Engineering a nanobody against a Roseibium SH3 domain-containing protein

The target is an SH3 domain-containing protein from Roseibium, possibly just one domain of it: MIWSFSKRFGVGIGMAAIAALPLHAQLLTVPVMEHATEDWDTCGQGQVYGLKSDGDGFLAVRTGPGSQFDKIDEVYNNDKVFLFDQHGDWFGVLYGVQEIDCGPINGSKPAVRPGAKAGWVHRDWVRVIAG

The starting design is a 117-residue nanobody: DVQLVESGGGVVQPGGSLRLSCVASGYDLSLLDMGWYRQAPGKEREKVAHIKSDGSTTYADSAKGRFTISRDESKNTVYLQMNSLRPEDTAAYYCRAFNSLRGESYWGQGTLVTVSS

This is the structural model for those sequences.
Amino acid sequence: MIWSFSKRFGVGIGMAAIAALPLHAQLLTVPVMEHATEDWDTCGQGQVYGLKSDGDGFLAVRTGPGSQFDKIDEVYNNDKVFLFDQHGDWFGVLYGVQEIDCGPINGSKPAVRPGAKAGWVHRDWVRVIAG
Amino acid sequence: DVQLVESGGGVVQPGGSLRLSCVASGYDLSLLDMGWYRQAPGKEREKVAHIKSDGSTTYADSAKGRFTISRDESKNTVYLQMNSLRPEDTAAYYCRAFNSLRGESYWGQGTLVTVSS
């Protein structure tokens, strides 16, 4: 952030320890975006499925849309995820909550919702469910 | 890349019926919101009916009670059943798909409906 130091314009962003601890999603390499939608909803609902008992038993949640991005969390069969974004075969999701506001927005921005985590999961292990 | 092909248009007498079809390809229909729009000569394109990926539907006031939107995911097809047609329903009808996960809208080429006495 070059804005804060060599010019009198900089704003130092102090990181309050309390605010940093619960915000897992702020560590994403590629943000999960919600897109401007006119009168359509900004997200869909998905469910993790098809994880085999003879595998690892989880679906990795990653910091970006690819297996080359760091794993930051795990989700399991029957876990609910909310679909906001897609890059190739990866869904950008919010998760860790039972309900989410999918109302339309003006202009695309990072998807942030109270209590929800964000990350990227491979689409092969997520089925779209009717709300 | 989503592609949409409309069919089922034609010439019909007032009070008649037509069923429009829109076949989608290049994407999973279960992930798309779909709709029908129409444009009469000299007028702006207007919504006729929407069906969301969750199956919920909405209609323009001019369509309520006469038109029904539905989908068949096994055929990747969205339908518009148009009953009790009137001369003012004469227009080019367009299928639209919207992918909220990419913020992208797609349009078909249109199919012409003419209601003439």
């Amino acid at each position: 952030m070059i804005w804060s130091f060599s010019k009198r314009f900089g704003v130092g962003i102090g990181m309050a320890a309390i605010a940093a601890l619960p915000l897992h999603a702020q560590l994403l390499t590629v943000p999960v975006m919600e897109h401007a939608t006119e009168d359509w909803d900004t997200c869909g609902q998905g469910q993790v499925y098809g994880l085999k008992s003879d595998g690892d038993g989880f679906l990795a949640v990653r910091t970006g849309p690819g297996s080359q991005f760091d794993k930051i969390d795990e989700v399991y069969n029957n876990d609910k995820v909310f679909l906001f974004d897609q890059h190739g075969d990866w869904f950008g999701v919010l998760y860790g909550v039972q309900e989410i506001d999918c109302g339309p927005i003006n202009g695309s921005k990072p998807a942030v919702r109270p209590g929800a985590k964000a990350g990227w999961v491979h689409r092969d292990w997520v089925r779209v469910i009717a709300g | 890349d989503v592609q949409l092909v409309e069919s089922g248009g034609g010439v019909v007498q007032p009070g008649g019926s037509l069923r429009l079809s829109c076949v989608a390809s290049g994407y999973d229909l279960s992930l798309l919101d779909m709709g029908w729009y129409r444009q009469a000569p000299g007028k702006e394109r207007e919504k006729v009916a929407h069906i969301k990926s969750d199956g919920s539907t909405t209609y323009a006031d001019s369509a309520k009670g006469r038109f029904t939107i539905s989908r068949d995911e096994s055929k990747n097809t969205v339908y518009l059943q148009m009953n009790s047609l009137r001369p003012e329903d004469t227009a080019a009808y367009y299928c639209r798909a919207f992918n909220s996960l990419r913020g992208e809208s797609y349009w078909g080429q249109g199919t012409l409906v003419t209601v003439s006495s």

Every structure and outcome here is computed, and none is measured. Residues are numbered sequentially along each chain, not by an antibody scheme.

The nanobody meets an acidic target loop and a neighbouring patch of strands. At the loop, binder D33, H50 and F98 lie against target W40, while binder K52 and R96 form salt bridges with D41 and E38. On the strands, binder L31 touches V128, Y27 hydrogen-bonds to Q86, and L101 rests among L83, D85, Q86 and F91. This design is the first baseline.

1. The first mutant combines R96S and L101H in CDR3. R96 pairs with target E38, and L101 lies on the strand patch, its backbone bonded to H35 and Q86. Predicted affinity is far lower, and no reliable pose emerges. Losing a charge pair or putting a polar ring on a partly hydrophobic surface could each be responsible.

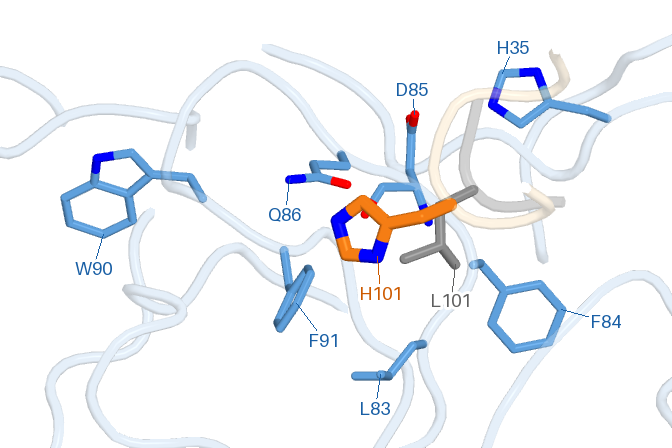
L101H, overlaid on the earlier pose near target L83, Q86 and F91, with the old side chain gray, the new one orange and target residues blue. Here and below, any dashes link polar atoms that lie close in one sampled model; the description keeps to bonds found in a majority of the models.

2. D54E in CDR2 accompanies L101Q. D54 only grazes target A130 and G131, whereas L101 sits against L83 and F91. The mutant scores far below the baseline and has no dependable placement. A polar replacement for leucine is again a suspect, though D54E may contribute.

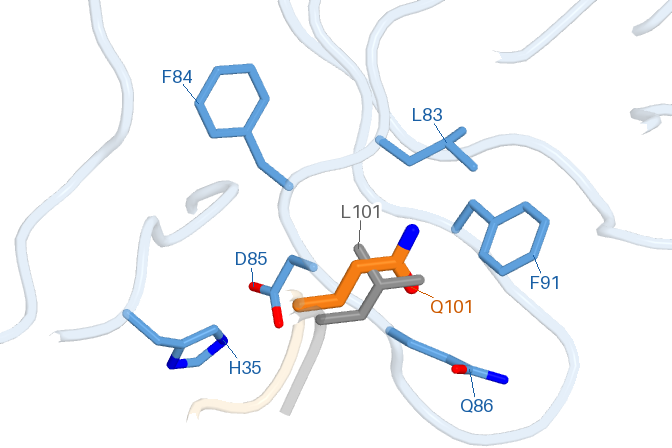
L101Q, overlaid on the earlier pose beside target L83, Q86 and F91.

3. L31M alters the CDR1 contact with target V128, and K52Q replaces the CDR2 partner of D41. In silico, the pair underperforms badly, leaving the pose uncertain. Glutamine cannot form a salt bridge and methionine is more flexible than leucine, but their effects cannot be separated.

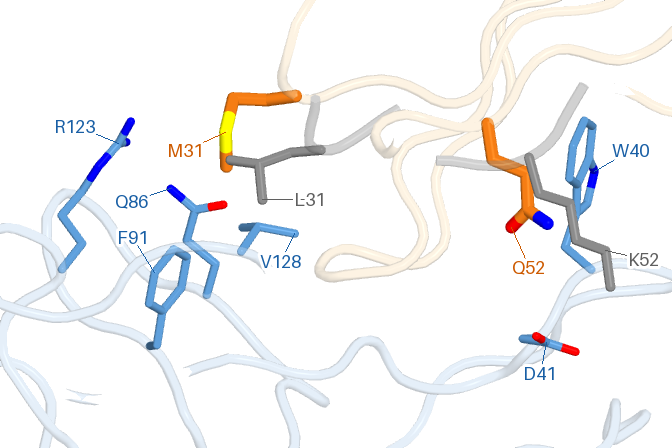
L31M and K52Q, with target W40, D41 and V128.

4. H50Y changes a CDR2 ring lying against target W40, while R102K changes a CDR3 residue that brushes H35 and Q86. Predicted affinity falls sharply, with no trustworthy pose to inspect. Tyrosine may be too large beside W40, although that is conjecture.

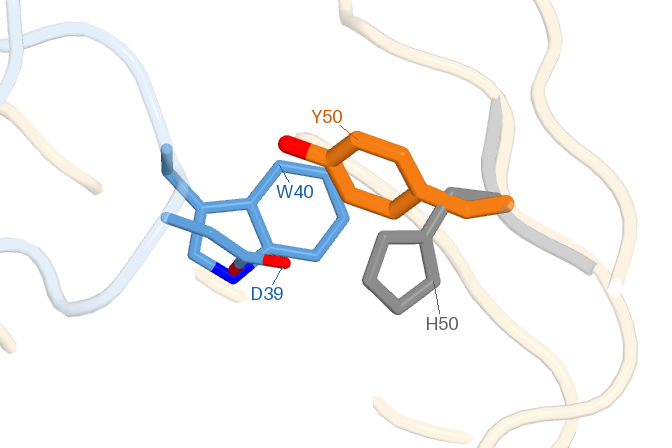
H50Y, overlaid on the earlier pose near target D39 and W40.

5. S53I replaces a CDR2 serine that has no lasting contact with the target. The mutant scores level with the baseline. Isoleucine reaches target G44, apparently to little benefit, and the starting design remains the baseline.

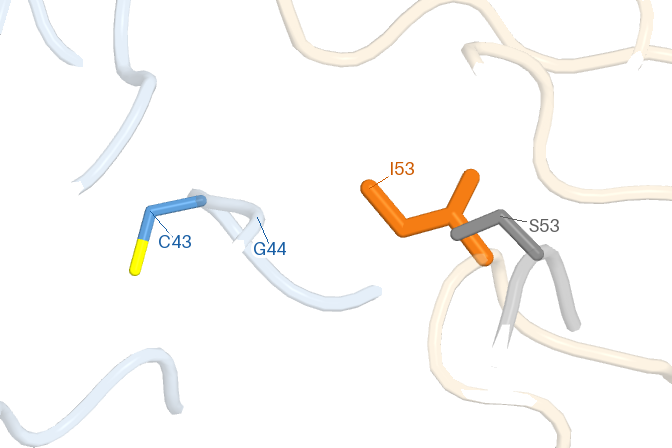
S53I beside target C43 and G44.

6. Two CDR1 edits, S30L and D33N, come together. S30 skims target V128, and D33 lies against W40. This mutant outperforms the baseline in silico. L30 now packs on V128, while N33 keeps the W40 contact and hydrogen-bonds to the backbone of D41. Binder Y37 and H50 also gain hydrogen bonds to E38 and D39, though L101 loses its bond to H35. Added hydrophobic contact and less negative charge beside an acidic loop could both help. The pair is carried forward.

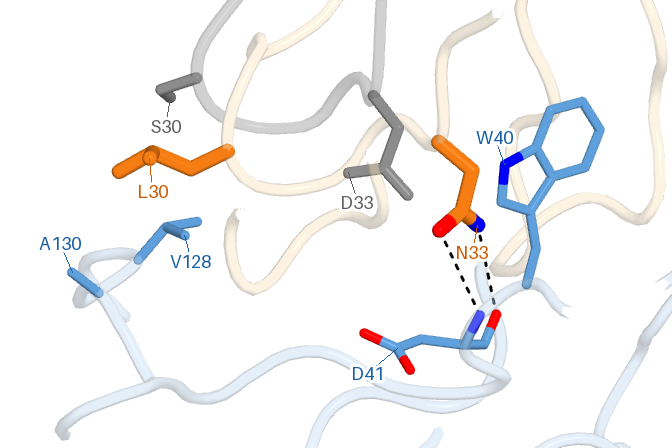
S30L and D33N, with target W40, D41, V128 and A130.

7. S53P replaces a serine that, in the new baseline, hydrogen-bonds to target D41. Predicted affinity is lower. Proline makes no stable contact, and a regained salt bridge from binder K52 to D41 does not compensate. With neither a hydroxyl nor a backbone NH, proline probably has little to offer this aspartate.

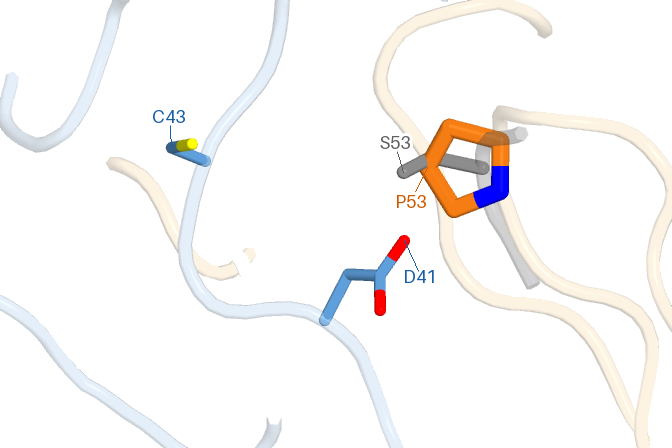
S53P near target D41 and C43.

8. N33A shortens the residue that touches target W40 and bonds to the D41 backbone. The mutant scores below the baseline. Alanine still touches W40, but the hydrogen bond disappears, as does binder H50's packing on E38. This single edit suggests that the asparagine amide helps hold the loop.

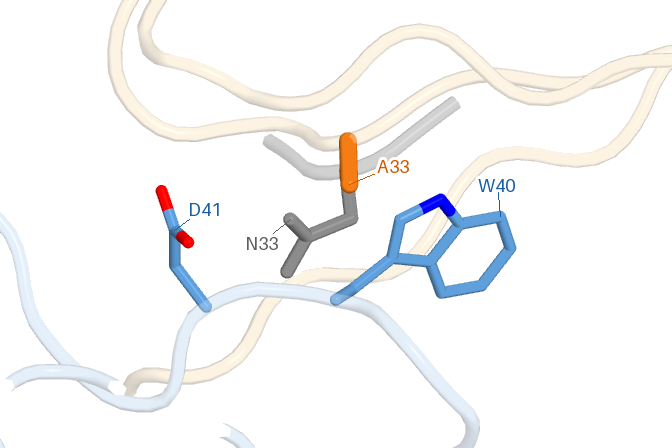
N33A beside target W40 and D41.

9. S53I returns, this time replacing a serine bonded to target D41. Predicted affinity is higher. I53 bonds to D41 through its backbone and packs against it with its side chain; binder K52 gains contact with D39, while Y37 loses its bond to E38. The same edit was neutral in mutant 5, so the CDR1 changes seem to have positioned this residue more usefully. I53 joins the baseline.

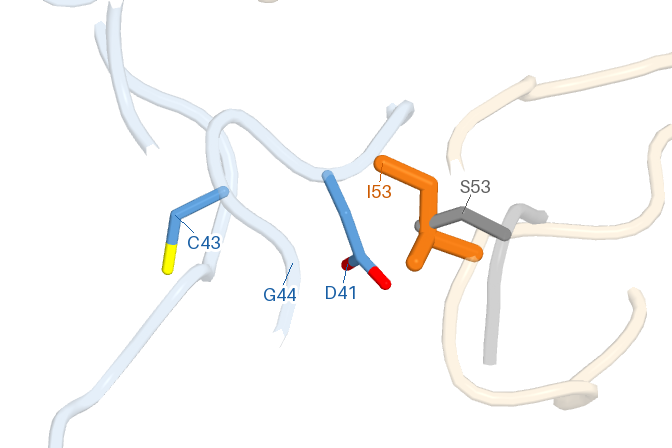
S53I with target D41, C43 and G44.

10. I53T puts a smaller, polar side chain where isoleucine packs on target D41. The result underperforms in silico. Threonine keeps the backbone bond and trades the packing for a side-chain hydrogen bond. As serine also does less well in this background, nonpolar bulk appears more valuable here than a hydroxyl.

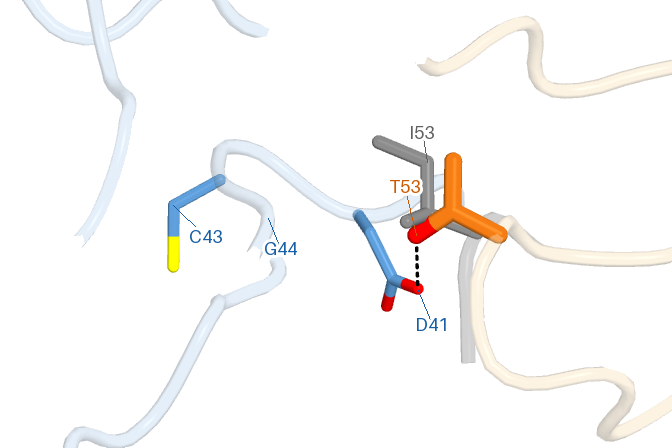
I53T with target D41, C43 and G44.

11. L30I is paired with D54Y. L30 rests on target V128, while D54 bonds to D41 through its backbone, bringing like charges close. Predicted affinity is essentially unchanged. I30 touches F91 and V128, and Y54 spreads over target D41, G44, C102, A130 and G131 and bonds to the Q45 backbone. Binder F98 loses contact with H35. The contacts do not explain why this broader interface brings no gain, and neither edit is kept.

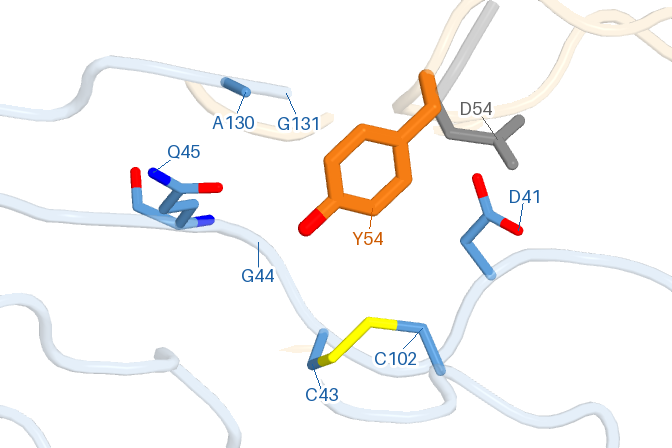
D54Y among target D41, G44, Q45, C102, A130 and G131.

12. L31D and I53V alter a leucine lying on target L83 and V128 and the isoleucine against D41. The mutant scores far below the baseline. D31 has no persistent contact, V53 merely brushes G131, and binder N33 and M34 lose their hydrogen bonds to the loop. A carboxylate is a poor match for the hydrophobic patch and is the likelier cause, but the shorter valine may share the blame.

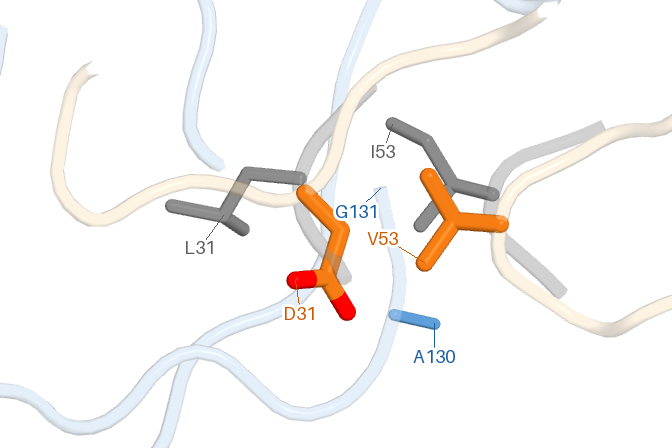
L31D and I53V, with the old binder overlaid on the new pose and target A130 and G131 shown.

13. L101I swaps in an isomer of the leucine that lies across target L83 to Q86 and F91. Predicted affinity drops. Isoleucine retains those contacts and adds C43, while binder M34 loses its backbone bond to W40. The contacts give no clear explanation; branching closer to the backbone may simply fit less well.

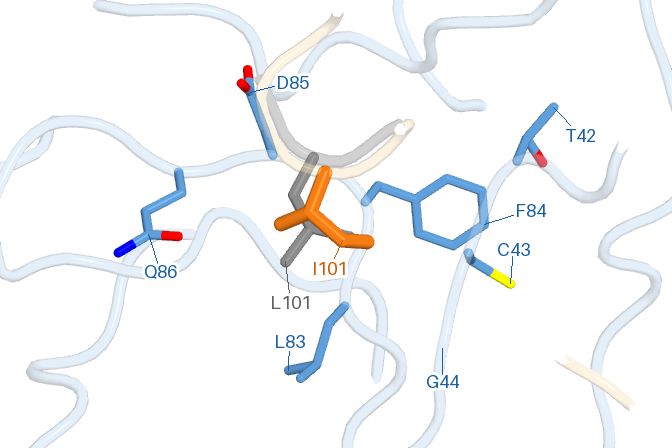
L101I with target C43, L83, F84, D85 and Q86.

14. F98Y is combined with L101I. F98 covers target H35, A36, T37 and W40, and L101 occupies the strand patch. This mutant also underperforms in silico. Y98 retains only T37 and W40, I101 loses F91, and binder K52 leaves D39. Reduced packing may be the reason, but L101I is unfavorable alone, so the tyrosine's own effect is uncertain.

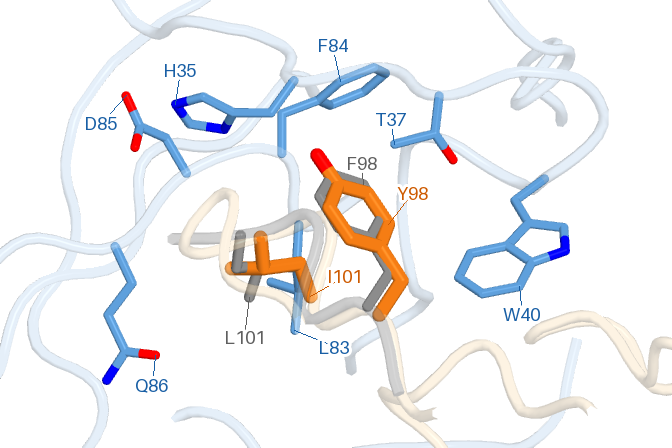
F98Y and L101I, with target H35, T37, W40, L83 and Q86.

15. D54S and R102L replace the aspartate close to target D41 and the arginine resting on Q86. The mutant scores above the baseline. S54 keeps the backbone bond to D41 and adds a side-chain hydrogen bond, while L102 maintains the Q86 contact. Binder L30 reaches A130 and Y37 regains E38, although M34 and H50 lose contacts with W40 and E38. Replacing repulsion with a hydrogen bond is a plausible benefit, but R102L may matter too. Both edits are carried forward.

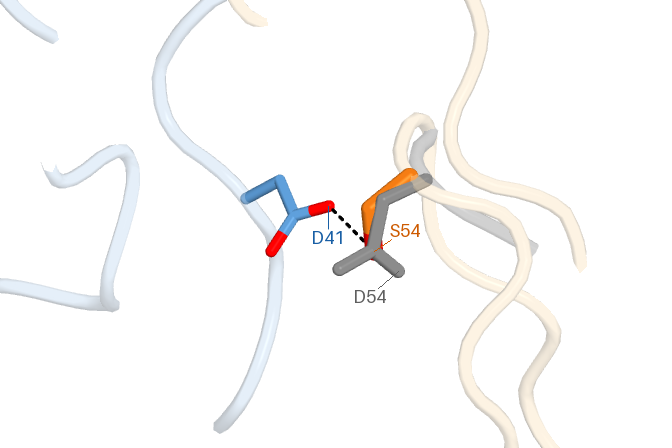
D54S beside target D41.

16. Y27T changes the CDR1 residue hydrogen-bonded to target Q86, and G103T enlarges a CDR3 residue that grazes H35. Predicted affinity stays about the same. T27 has no regular contact, T103 packs on H35, and binder D28 trades its V128 contact for a salt bridge with R123. L30 and I53 also lose some packing. Gains and losses may cancel, and the baseline stands.

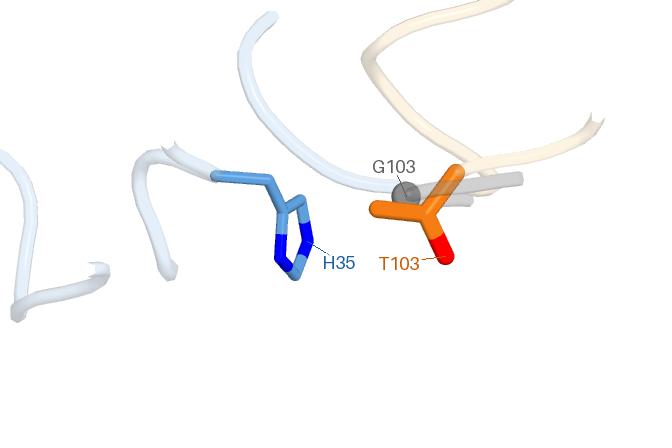
G103T beside target H35.

The best design is mutant 15, which carries S30L, D33N, S53I, D54S and R102L. It has a confidently modelled interface and scores far above the starting design: DVQLVESGGGVVQPGGSLRLSCVASGYDLLLLNMGWYRQAPGKEREKVAHIKISGSTTYADSAKGRFTISRDESKNTVYLQMNSLRPEDTAAYYCRAFNSLLGESYWGQGTLVTVSS

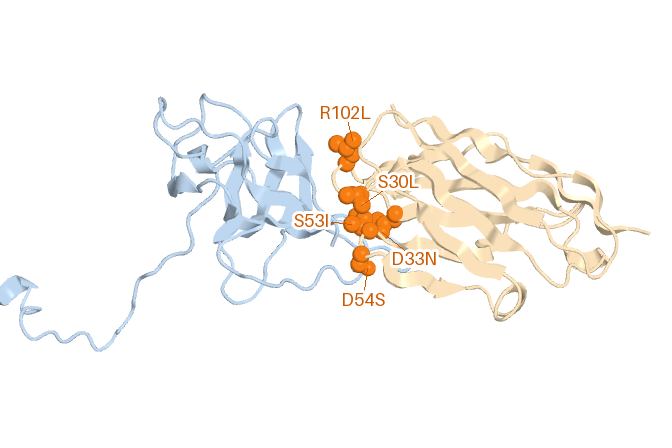
The final complex, with the target pale blue, the binder pale orange and side chains that differ from the start shown as orange spheres.

On the target's strands, the predictions favor nonpolar side chains. Binder L30 and L31 cover V128 and its surroundings, and L101 lies on L83 and F91 with its backbone bonded to Q86. Leucine is preferred to isoleucine at 101, and every mutant with a polar or charged replacement at 31 or 101 fares far worse, though always alongside another edit.

At the acidic loop, the predictions favor packing around W40 and hydrogen-bond donors nearby. Binder H50 and F98 lie against the tryptophan, N33 bonds to the D41 backbone, and R96 and framework K47 pair with E38 and D39. Beside D41, the best model has lysine at 52, isoleucine at 53 and a small neutral donor at 54. The choices to avoid are alanine at 33, proline or threonine at 53 and, more tentatively, acidic side chains facing this loop.